The target is Toll-like receptor 4 from the mussel Mytilus coruscus, or possibly one domain of it.

Target: MTKSKYVRDNLAQKDDRNYTYSAFISYSNDEQDFIIKEFIPILEERDNVQLCIHKRDFLPGNEISYNITSSIHESRNVICIITKSFLESYYCMFEFNMARMESIYARNGNRMLFLVFYEQLRPQDLPLVMLELVEKGSYIEYPNDEQGNIVFWDKLKEAMT

The binder is a minibinder of 83 residues.

Starting binder: MVTMEELRELAKGVETDEEIKEFMKEFNKLLDPVEKKLRRKKRELYENGDEDMTEYDKELENVKELYDGENEIIEEIIKKKQQ

In silico complex, binder last:
Amino acid sequence: MTKSKYVRDNLAQKDDRNYTYSAFISYSNDEQDFIIKEFIPILEERDNVQLCIHKRDFLPGNEISYNITSSIHESRNVICIITKSFLESYYCMFEFNMARMESIYARNGNRMLFLVFYEQLRPQDLPLVMLELVEKGSYIEYPNDEQGNIVFWDKLKEAMT
Amino acid sequence: MVTMEELRELAKGVETDEEIKEFMKEFNKLLDPVEKKLRRKKRELYENGDEDMTEYDKELENVKELYDGENEIIEEIIKKKQQ
Repeated sequence: MTKSKYVRDNLAQKDDRNYTYSAFISYSNDEQDFIIKEFIPILEERDNVQLCIHKRDFLPGNEISYNITSSIHESRNVICIITKSFLESYYCMFEFNMARMESIYARNGNRMLFLVFYEQLRPQDLPLVMLELVEKGSYIEYPNDEQGNIVFWDKLKEAMT
Repeated sequence: MVTMEELRELAKGVETDEEIKEFMKEFNKLLDPVEKKLRRKKRELYENGDEDMTEYDKELENVKELYDGENEIIEEIIKKKQQ
């Protein structure tokens, strides 16, 4: 019979909760076509990444703020599609700040917040809490060429699984 | 200086989504000059070649705490509405 001491106290912890969704997608209405034409067909339909999308998945009759908080809590990851319109939307910024707080306090250090820059934005255009994440490398740029596009979706799939 | 007591005072009586949106607007108005001052400080450190970011990092942590406070208040409002 062997005693096992565990070093489990020093191991990086995996988030092993069961989530309803692999990712909640936060985006401004201006980017709805990007979600419909690329995110859904590529990540959800081709790659079987379960997405939570406001226009499709929020239940009528619930207040929007409740749907936002429950969707973030029920999703393993949150993907924010960063554009100028995103930064000007109070609900998008609320979603971002909720996900930022969740990533710090509720996920045991596991990365769950992913910033996708769909537009080129200047650092001075970002709130400081978002700029900090960018400076630490916690972001992905949406590419402008075909080879970069393949790599982008592969990276996103890997992060979501 | 923006404090948690000021944030809670701004949030008194807030219940509806539209009122939450107005609270977020007021929070942003309070925070904007703080962020502008801190951006200026970072720029000055860079321009002077000063690598000591200690005071900047401390002030940035205060900004993060204010955002955390805003979210906590909004979550409390949402929890009350669910009851």

Two binder helices face the target: helix 2, from about D17 to Y46, and helix 3, from about L60 to Q82. On the target, Y90, F94, N97, M98 and M101 line a helical surface with a greasy, partly aromatic character. Nearby lie L128 and the exposed backbone around P123 and L126. Acids fringe the site (E63, E132, E135), and R100 adds a positive charge. In the starting model, binder M24 and I74 meet the aromatics, R39 hydrogen-bonds to the backbone of L126, K42 and K64 pair with E135 and E132, and D68 pairs with R100.

Every structure here is a model, and every effect on binding is a computed estimate of the interface, not a laboratory measurement. Each trial starts from the incumbent, the best design so far.

## Trial 1: I20Y and L60A

True or false: the binder with I20Y and L60A would outperform the incumbent in binding the target.

Prediction: False; it would underperform by a wide margin, and the starting design remains the incumbent. On helix 2, I20 only grazes target S65. On helix 3, L60 rests against L128 and E132. The variant's complex can't be modelled with confidence, so its new contacts are unknown. Shrinking L60 to alanine probably gives up greasy contact, though the two swaps aren't separated.

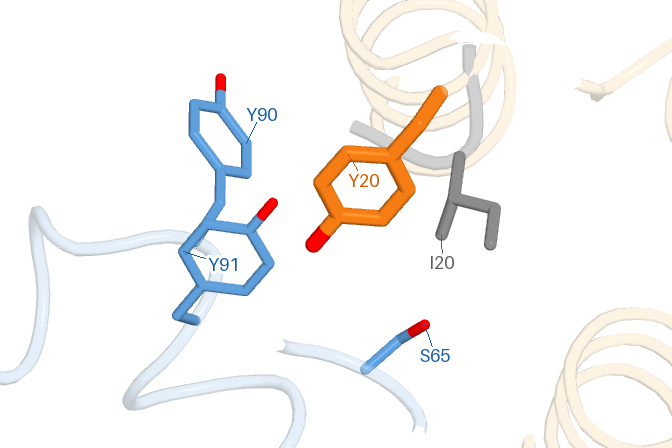
I20Y, laid onto the earlier design's pose, with the old side chain gray, the new one orange and target residues S65, Y90 and Y91 blue. These views use one predicted model apiece and draw its polar contacts as dashes; the text follows the consensus of the predictions, so the two can differ.

## Trial 2: L60Y and E72N

Are L60Y and E72N, made together, a neutral change as far as binding goes?

Prediction: No, they're strongly detrimental, and the incumbent stays. Y60 still touches L128 and E132 and even gains a hydrogen bond to the backbone of L128. N72, on helix 3, has less contact with M101 than E72 had. Elsewhere, K25 loses Y90 and Y67 loses N97. Those losses may matter, but the contacts don't fully explain so large a drop.

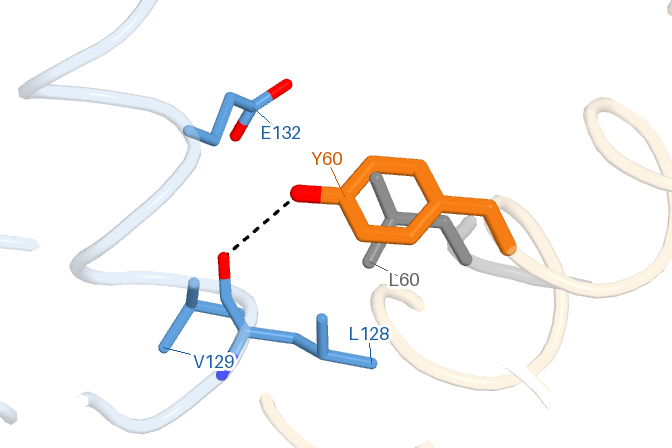
L60Y beside target residues L128, V129 and E132.

## Trial 3: Y67M and I78K

Suppose Y67M and I78K were introduced into the binder. What would happen to its binding?

Prediction: It would probably weaken a great deal, leaving the incumbent in place. Both positions are on helix 3: Y67 lies against N97 and V129, and I78 against S65 and Y66. The model finds no reliable placement for the variant. One likely factor is that I78K puts a charge where a greasy side chain had been, but Y67M changes at the same time.

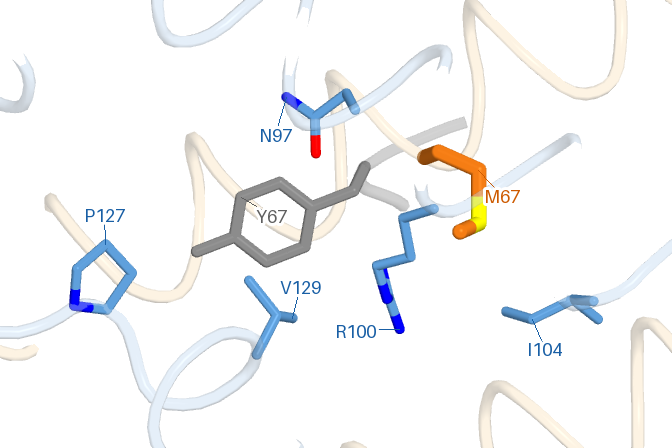
Y67M near target residues N97, R100, I104, P127 and V129.

## Trial 4: D17H, M24F and N71M

What happens to binding of the target when the binder carries D17H, M24F and N71M?

Prediction: Binding probably deteriorates sharply, and the incumbent holds. D17 sits near E63, an awkward pairing of like charges, yet H17 finds no steady partner. F24 keeps F94 but loses Y90. M71 also touches F94, while N71's hydrogen bond to the backbone of N97 disappears, as do its contacts with N97, M98 and M101. Methionine's side chain can't replace that hydrogen bond, which may contribute. The whole pose shifts, so no single swap can be blamed.

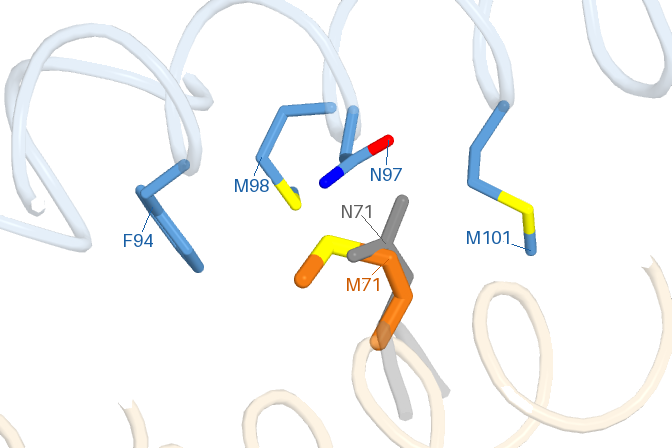
N71M with target residues F94, N97, M98 and M101.

## Trial 5: E72L and I78F

If the variant with E72L and I78F were made, would it lose grip on the target?

Prediction: No, its grip would tighten, and this variant becomes the incumbent. F78 now reaches I64, S65, Y90, Y91 and F94, where I78 met only S65 and Y66. L72 has just a glancing contact with M101. D17 moves from its uneasy place near E63 to a hydrogen bond with Y90. The larger aromatic ring plausibly helps among these aromatics, though E72L comes with it.

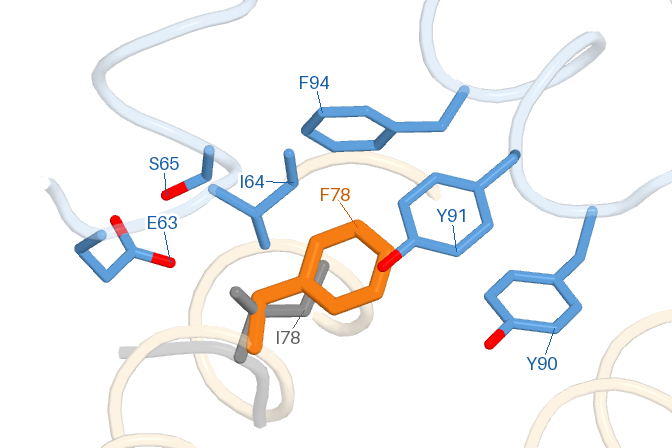
I78F, with the old binder laid onto the new pose, near target residues E63, I64, S65, Y90, Y91 and F94.

## Trial 6: D17E, R39L and L72R

True or false: the binder with D17E, R39L and L72R would outperform the incumbent in binding the target.

Prediction: False; it would fall far short, so the incumbent stays. D17 hydrogen-bonds to Y90. R39, on helix 2, hydrogen-bonds to the backbone of P123 and L126 and lies along L128. The variant has no trustworthy pose. Leucine's side chain can't form R39's hydrogen bonds, a plausible part of the loss, but three swaps are tangled together.

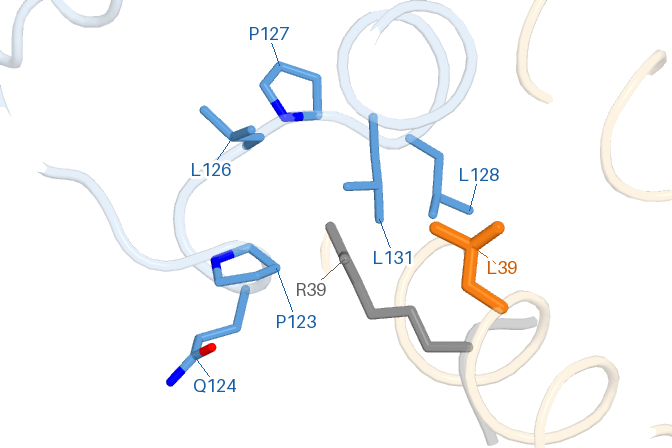
R39L, laid onto the earlier design's pose, near target residues P123, Q124, L126, P127, L128 and L131.

## Trial 7: D17A and L72I

Are D17A and L72I together a neutral change as far as binding goes?

Prediction: No, they're severely detrimental, and the incumbent is kept. A17 has no steady contact, so D17's hydrogen bond to Y90 is gone. I72 actually touches M101 more firmly than L72 did, and K25 regains Y90. Losing the polar group at 17 may therefore be the costlier change, although the pair is never split.

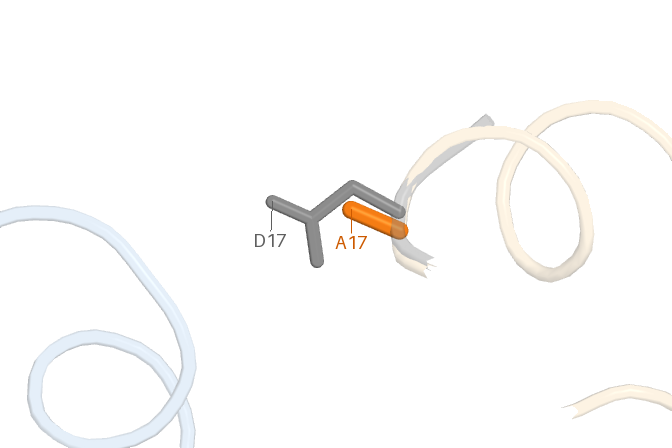
D17A, with the old binder laid onto the new pose and no target residue close enough to be drawn.

## Trial 8: R39L, N71V and F78I

Suppose R39L, N71V and F78I were introduced into the binder. What would happen to its binding?

Prediction: It would probably weaken greatly, and the incumbent survives. L39 gives up the hydrogen bonds to the P123 and L126 backbone and merely skirts E132 and K136. V71 keeps F94 and M98 but not the hydrogen bond to the backbone of F94. I78 scarcely reaches I64. The binder settles in a different pose; losing R39's polar anchor may contribute, but the swaps can't be ranked.

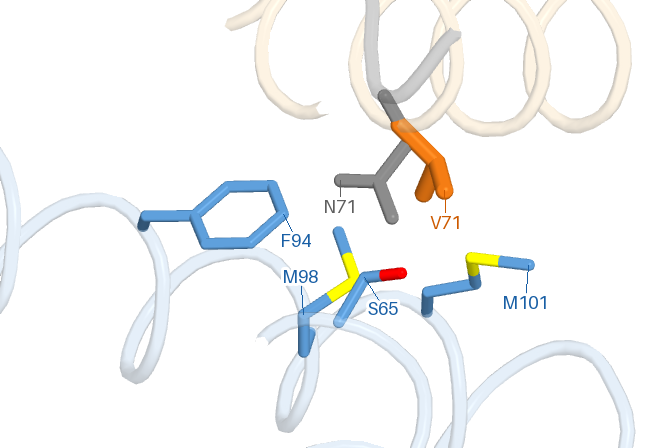
N71V, with the old binder laid onto the new pose, near target residues S65, F94, M98 and M101.

## Trial 9: K21F and N71I

What happens to binding of the target when the binder carries K21F and N71I?

Prediction: Binding probably deteriorates, though less drastically than in the trials so far that failed. The incumbent stays. F21, on helix 2, still lies against Y90, as K21 did. I71 touches F94, N97, M98 and M101 but forfeits the hydrogen bond to the backbone of F94. D17 and I20 both lose Y90. Those losses may outweigh the added greasy contact.

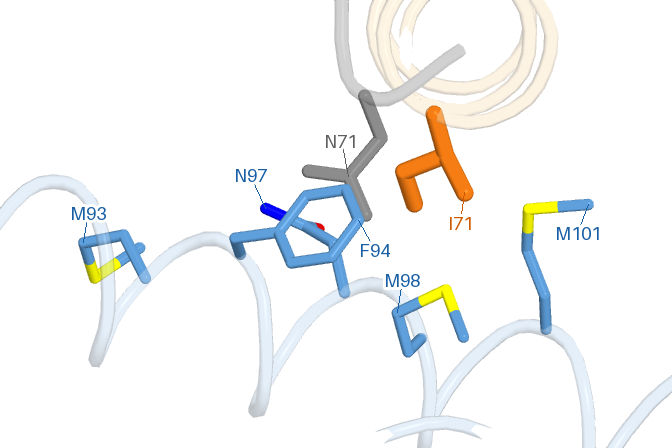
N71I among target residues M93, F94, N97, M98 and M101.

## Trial 10: R39S and E75D

If the variant with R39S and E75D were made, would it lose grip on the target?

Prediction: Yes, its grip would loosen badly, and the incumbent remains. R39 holds the backbone of P123 and L126, while E75, on helix 3, lies against F94. No dependable pose emerges for the variant. Serine is polar but much shorter than arginine, so it may not reach the same partners; E75D could also contribute.

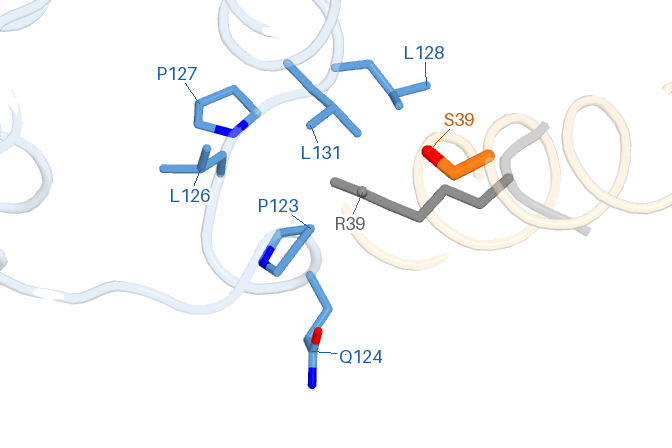
R39S, laid onto the earlier design's pose, near target residues P123, Q124, L126, P127, L128 and L131.

## Trial 11: I20V, K21V and I74F

True or false: the binder with I20V, K21V and I74F would outperform the incumbent in binding the target.

Prediction: False; it would underperform, and the incumbent stands. V20 loses I20's contact with Y90, perhaps because valine is smaller. V21 still touches Y90, and F74, on helix 3, still touches F94. A bigger ring at 74 therefore brings no new partner, and the three effects remain mixed.

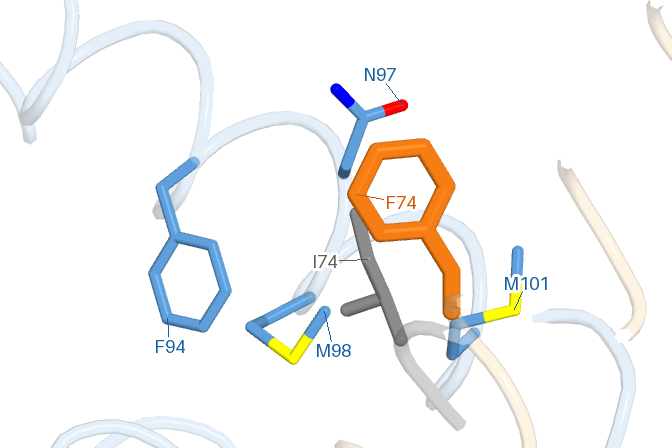
I74F, with the old binder laid onto the new pose, near target residues F94, N97, M98 and M101.

## Trial 12: I20R and M24P

Are I20R and M24P together a neutral change as far as binding goes?

Prediction: No, they're heavily detrimental, so the incumbent is unchanged. I20 touches Y90, and M24 spans E88, S89, Y90 and M93. The variant can't be placed with confidence. Proline tends to disrupt helices, and M24 lies within helix 2, which is a likely problem, though I20R may add its own.

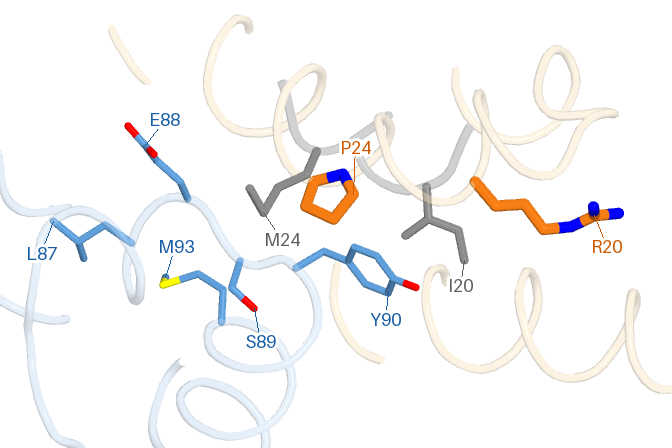
M24P and I20R, laid onto the earlier design's pose, near target residues L87, E88, S89, Y90 and M93.

## Trial 13: N71A, F78I and Q82H

Suppose N71A, F78I and Q82H were introduced into the binder. What would happen to its binding?

Prediction: It would likely improve, and this variant becomes the incumbent. A71 touches only M101, and I78 returns to S65 and Y66, so both contact less than before. H82, near the end of helix 3, hydrogen-bonds to E63 and lies against Y66. D17 swaps Y90 for hydrogen bonds to S65 and to the backbone of I64 and S65. These new polar contacts may repay the lost greasy ones, but no swap earns sole credit.

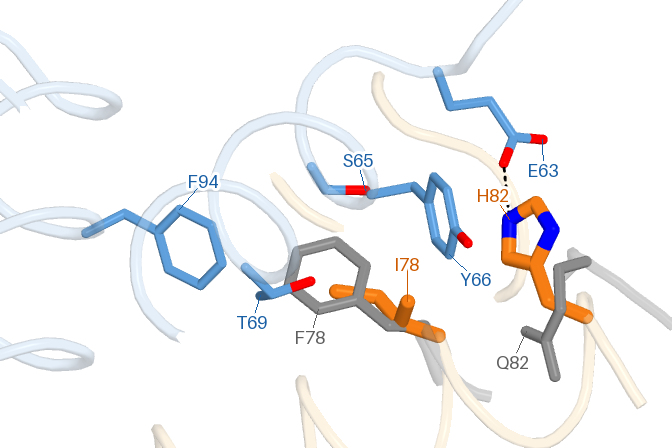
F78I and Q82H, with the old binder laid onto the new pose, near target residues E63, S65, Y66, T69 and F94.

## Trial 14: Y67K, A71F and H82Q

What happens to binding of the target when the binder carries Y67K, A71F and H82Q?

Prediction: Binding probably stays level, so the incumbent is retained. K67 leaves N97 and V129 and only brushes R100, a like charge. F71 spreads over F94, N97, M98 and M101. Q82 keeps Y66 but loses the hydrogen bond to E63, and K42 loses its salt bridge with E135. The gain at 71 may offset the losses.

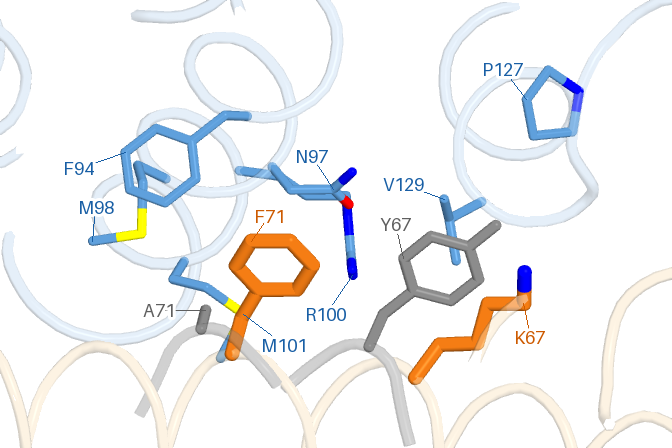
A71F and Y67K near target residues F94, N97, M98, R100, M101, P127 and V129.

## Trial 15: Y46K, A71V and E75L

If the variant with Y46K, A71V and E75L were made, would it lose grip on the target?

Prediction: No, its grip would tighten, and this variant is the new incumbent. Position 46, at the end of helix 2, has no steady target contact before or after. V71 extends from M101 to F94, N97 and M98. L75 touches Y6, T69 and M98, where E75 met M98 alone. D68 gains a salt bridge with K3. Added greasy contact on helix 3 is a reasonable explanation, shared between 71 and 75.

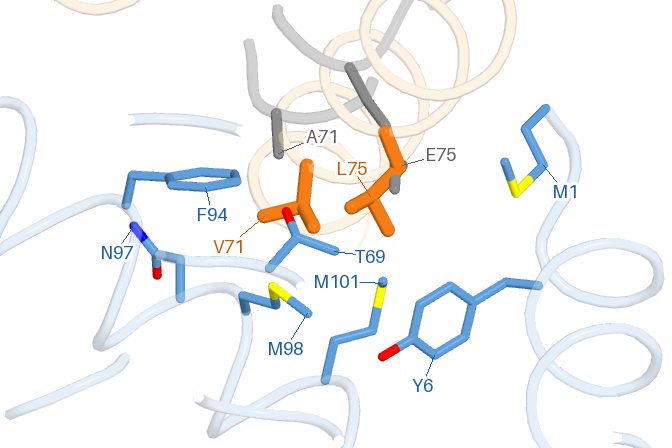
A71V and E75L near target residues M1, Y6, T69, F94, N97, M98 and M101.

## Trial 16: R39D, L75D and E76A

True or false: the binder with R39D, L75D and E76A would outperform the incumbent in binding the target.

Prediction: False; it would underperform by a large margin, and the incumbent stays. D39 trades the hydrogen bond to the L126 backbone for a place near E132, a like charge that probably repels it. D75 hydrogen-bonds to Y91 but leaves Y6, T69 and M98. A76 loses E76's hydrogen bond to the backbone of M1. The pose changes too, so the blame is shared.

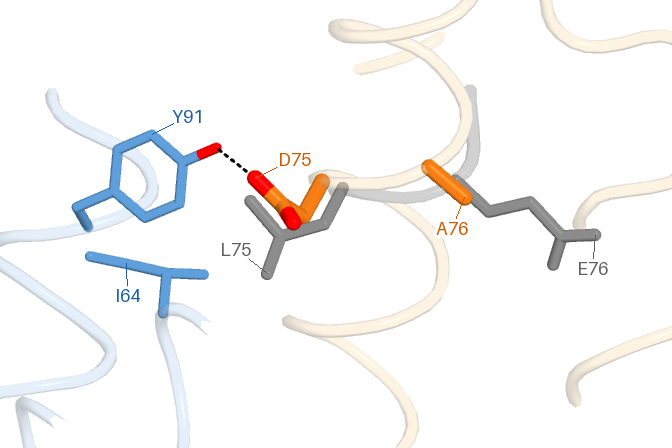
L75D and E76A, with the old binder laid onto the new pose, near target residues I64 and Y91.

## Trial 17: D17T and R39L

Are D17T and R39L together a neutral change as far as binding goes?

Prediction: No, they're very detrimental, and the incumbent stands. D17 hydrogen-bonds to S65 and to the backbone of I64 and S65; R39 hydrogen-bonds to the backbone of L126. The variant has no reliable pose. Leucine can't supply R39's hydrogen bond, a likely factor, but D17T changes another polar anchor at once.

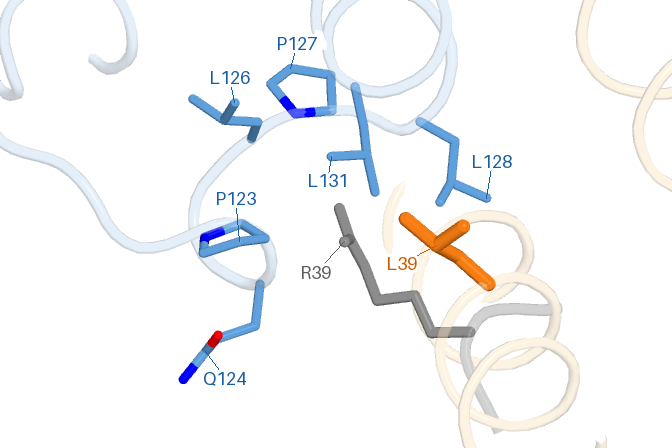
R39L, laid onto the earlier design's pose, near target residues P123, Q124, L126, P127, L128 and L131.

The overall best is the variant from trial 15. It differs from the start by Y46K, N71V, E72L, E75L and Q82H, and is predicted to bind far better.

Final binder: MVTMEELRELAKGVETDEEIKEFMKEFNKLLDPVEKKLRRKKRELKENGDEDMTEYDKELENVKELYDGEVLIILEIIKKKHQ

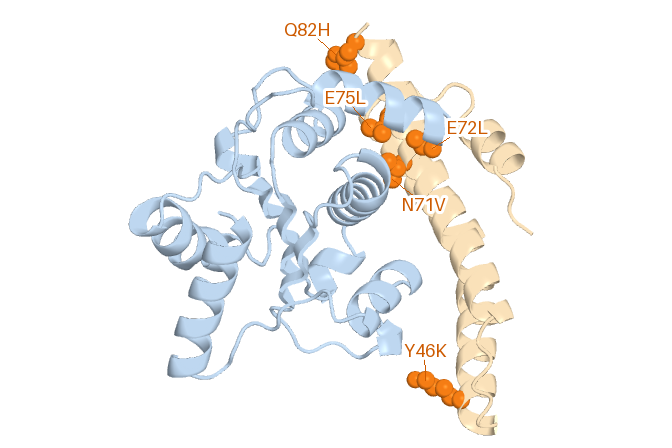
The whole final complex, with the target pale blue, the binder pale orange and the side chains that differ from the start shown as orange spheres.

## What this target wants from a binder

The predictions favor a greasy strip on helix 3 facing F94, M98, M101 and Y6. Leucine at 75 and valine at 71 belong to the best design, but 71 depends on its surroundings: valine also appears in a failing combination, and alanine and phenylalanine appear in designs that score about equally. At 78, isoleucine and phenylalanine both occur in successful designs, while the one lysine variant fares far worse. Leucine at 72 is retained, though its separate value is untested.

Around that strip, the predictions favor well-placed polar groups. R39 looks valuable for reaching the backbone near L126: leucine, serine and aspartate there all appear in much weaker designs, always alongside other swaps. D17 shows a similar pattern, with histidine, glutamate, alanine and threonine all in losing combinations. Positive side chains suit the acidic fringe, as K42, K64 and K81 pair with E135, E132 and E63, while D68 suits K3 and R100. H82 adds a hydrogen bond to E63, but its benefit isn't isolated.

The predictions advise against proline within helix 2, a negative charge near E132, and aspartate at 75. They also favor leaving L60 and M24 alone, since every variant tried at either position does much worse, again with other swaps present.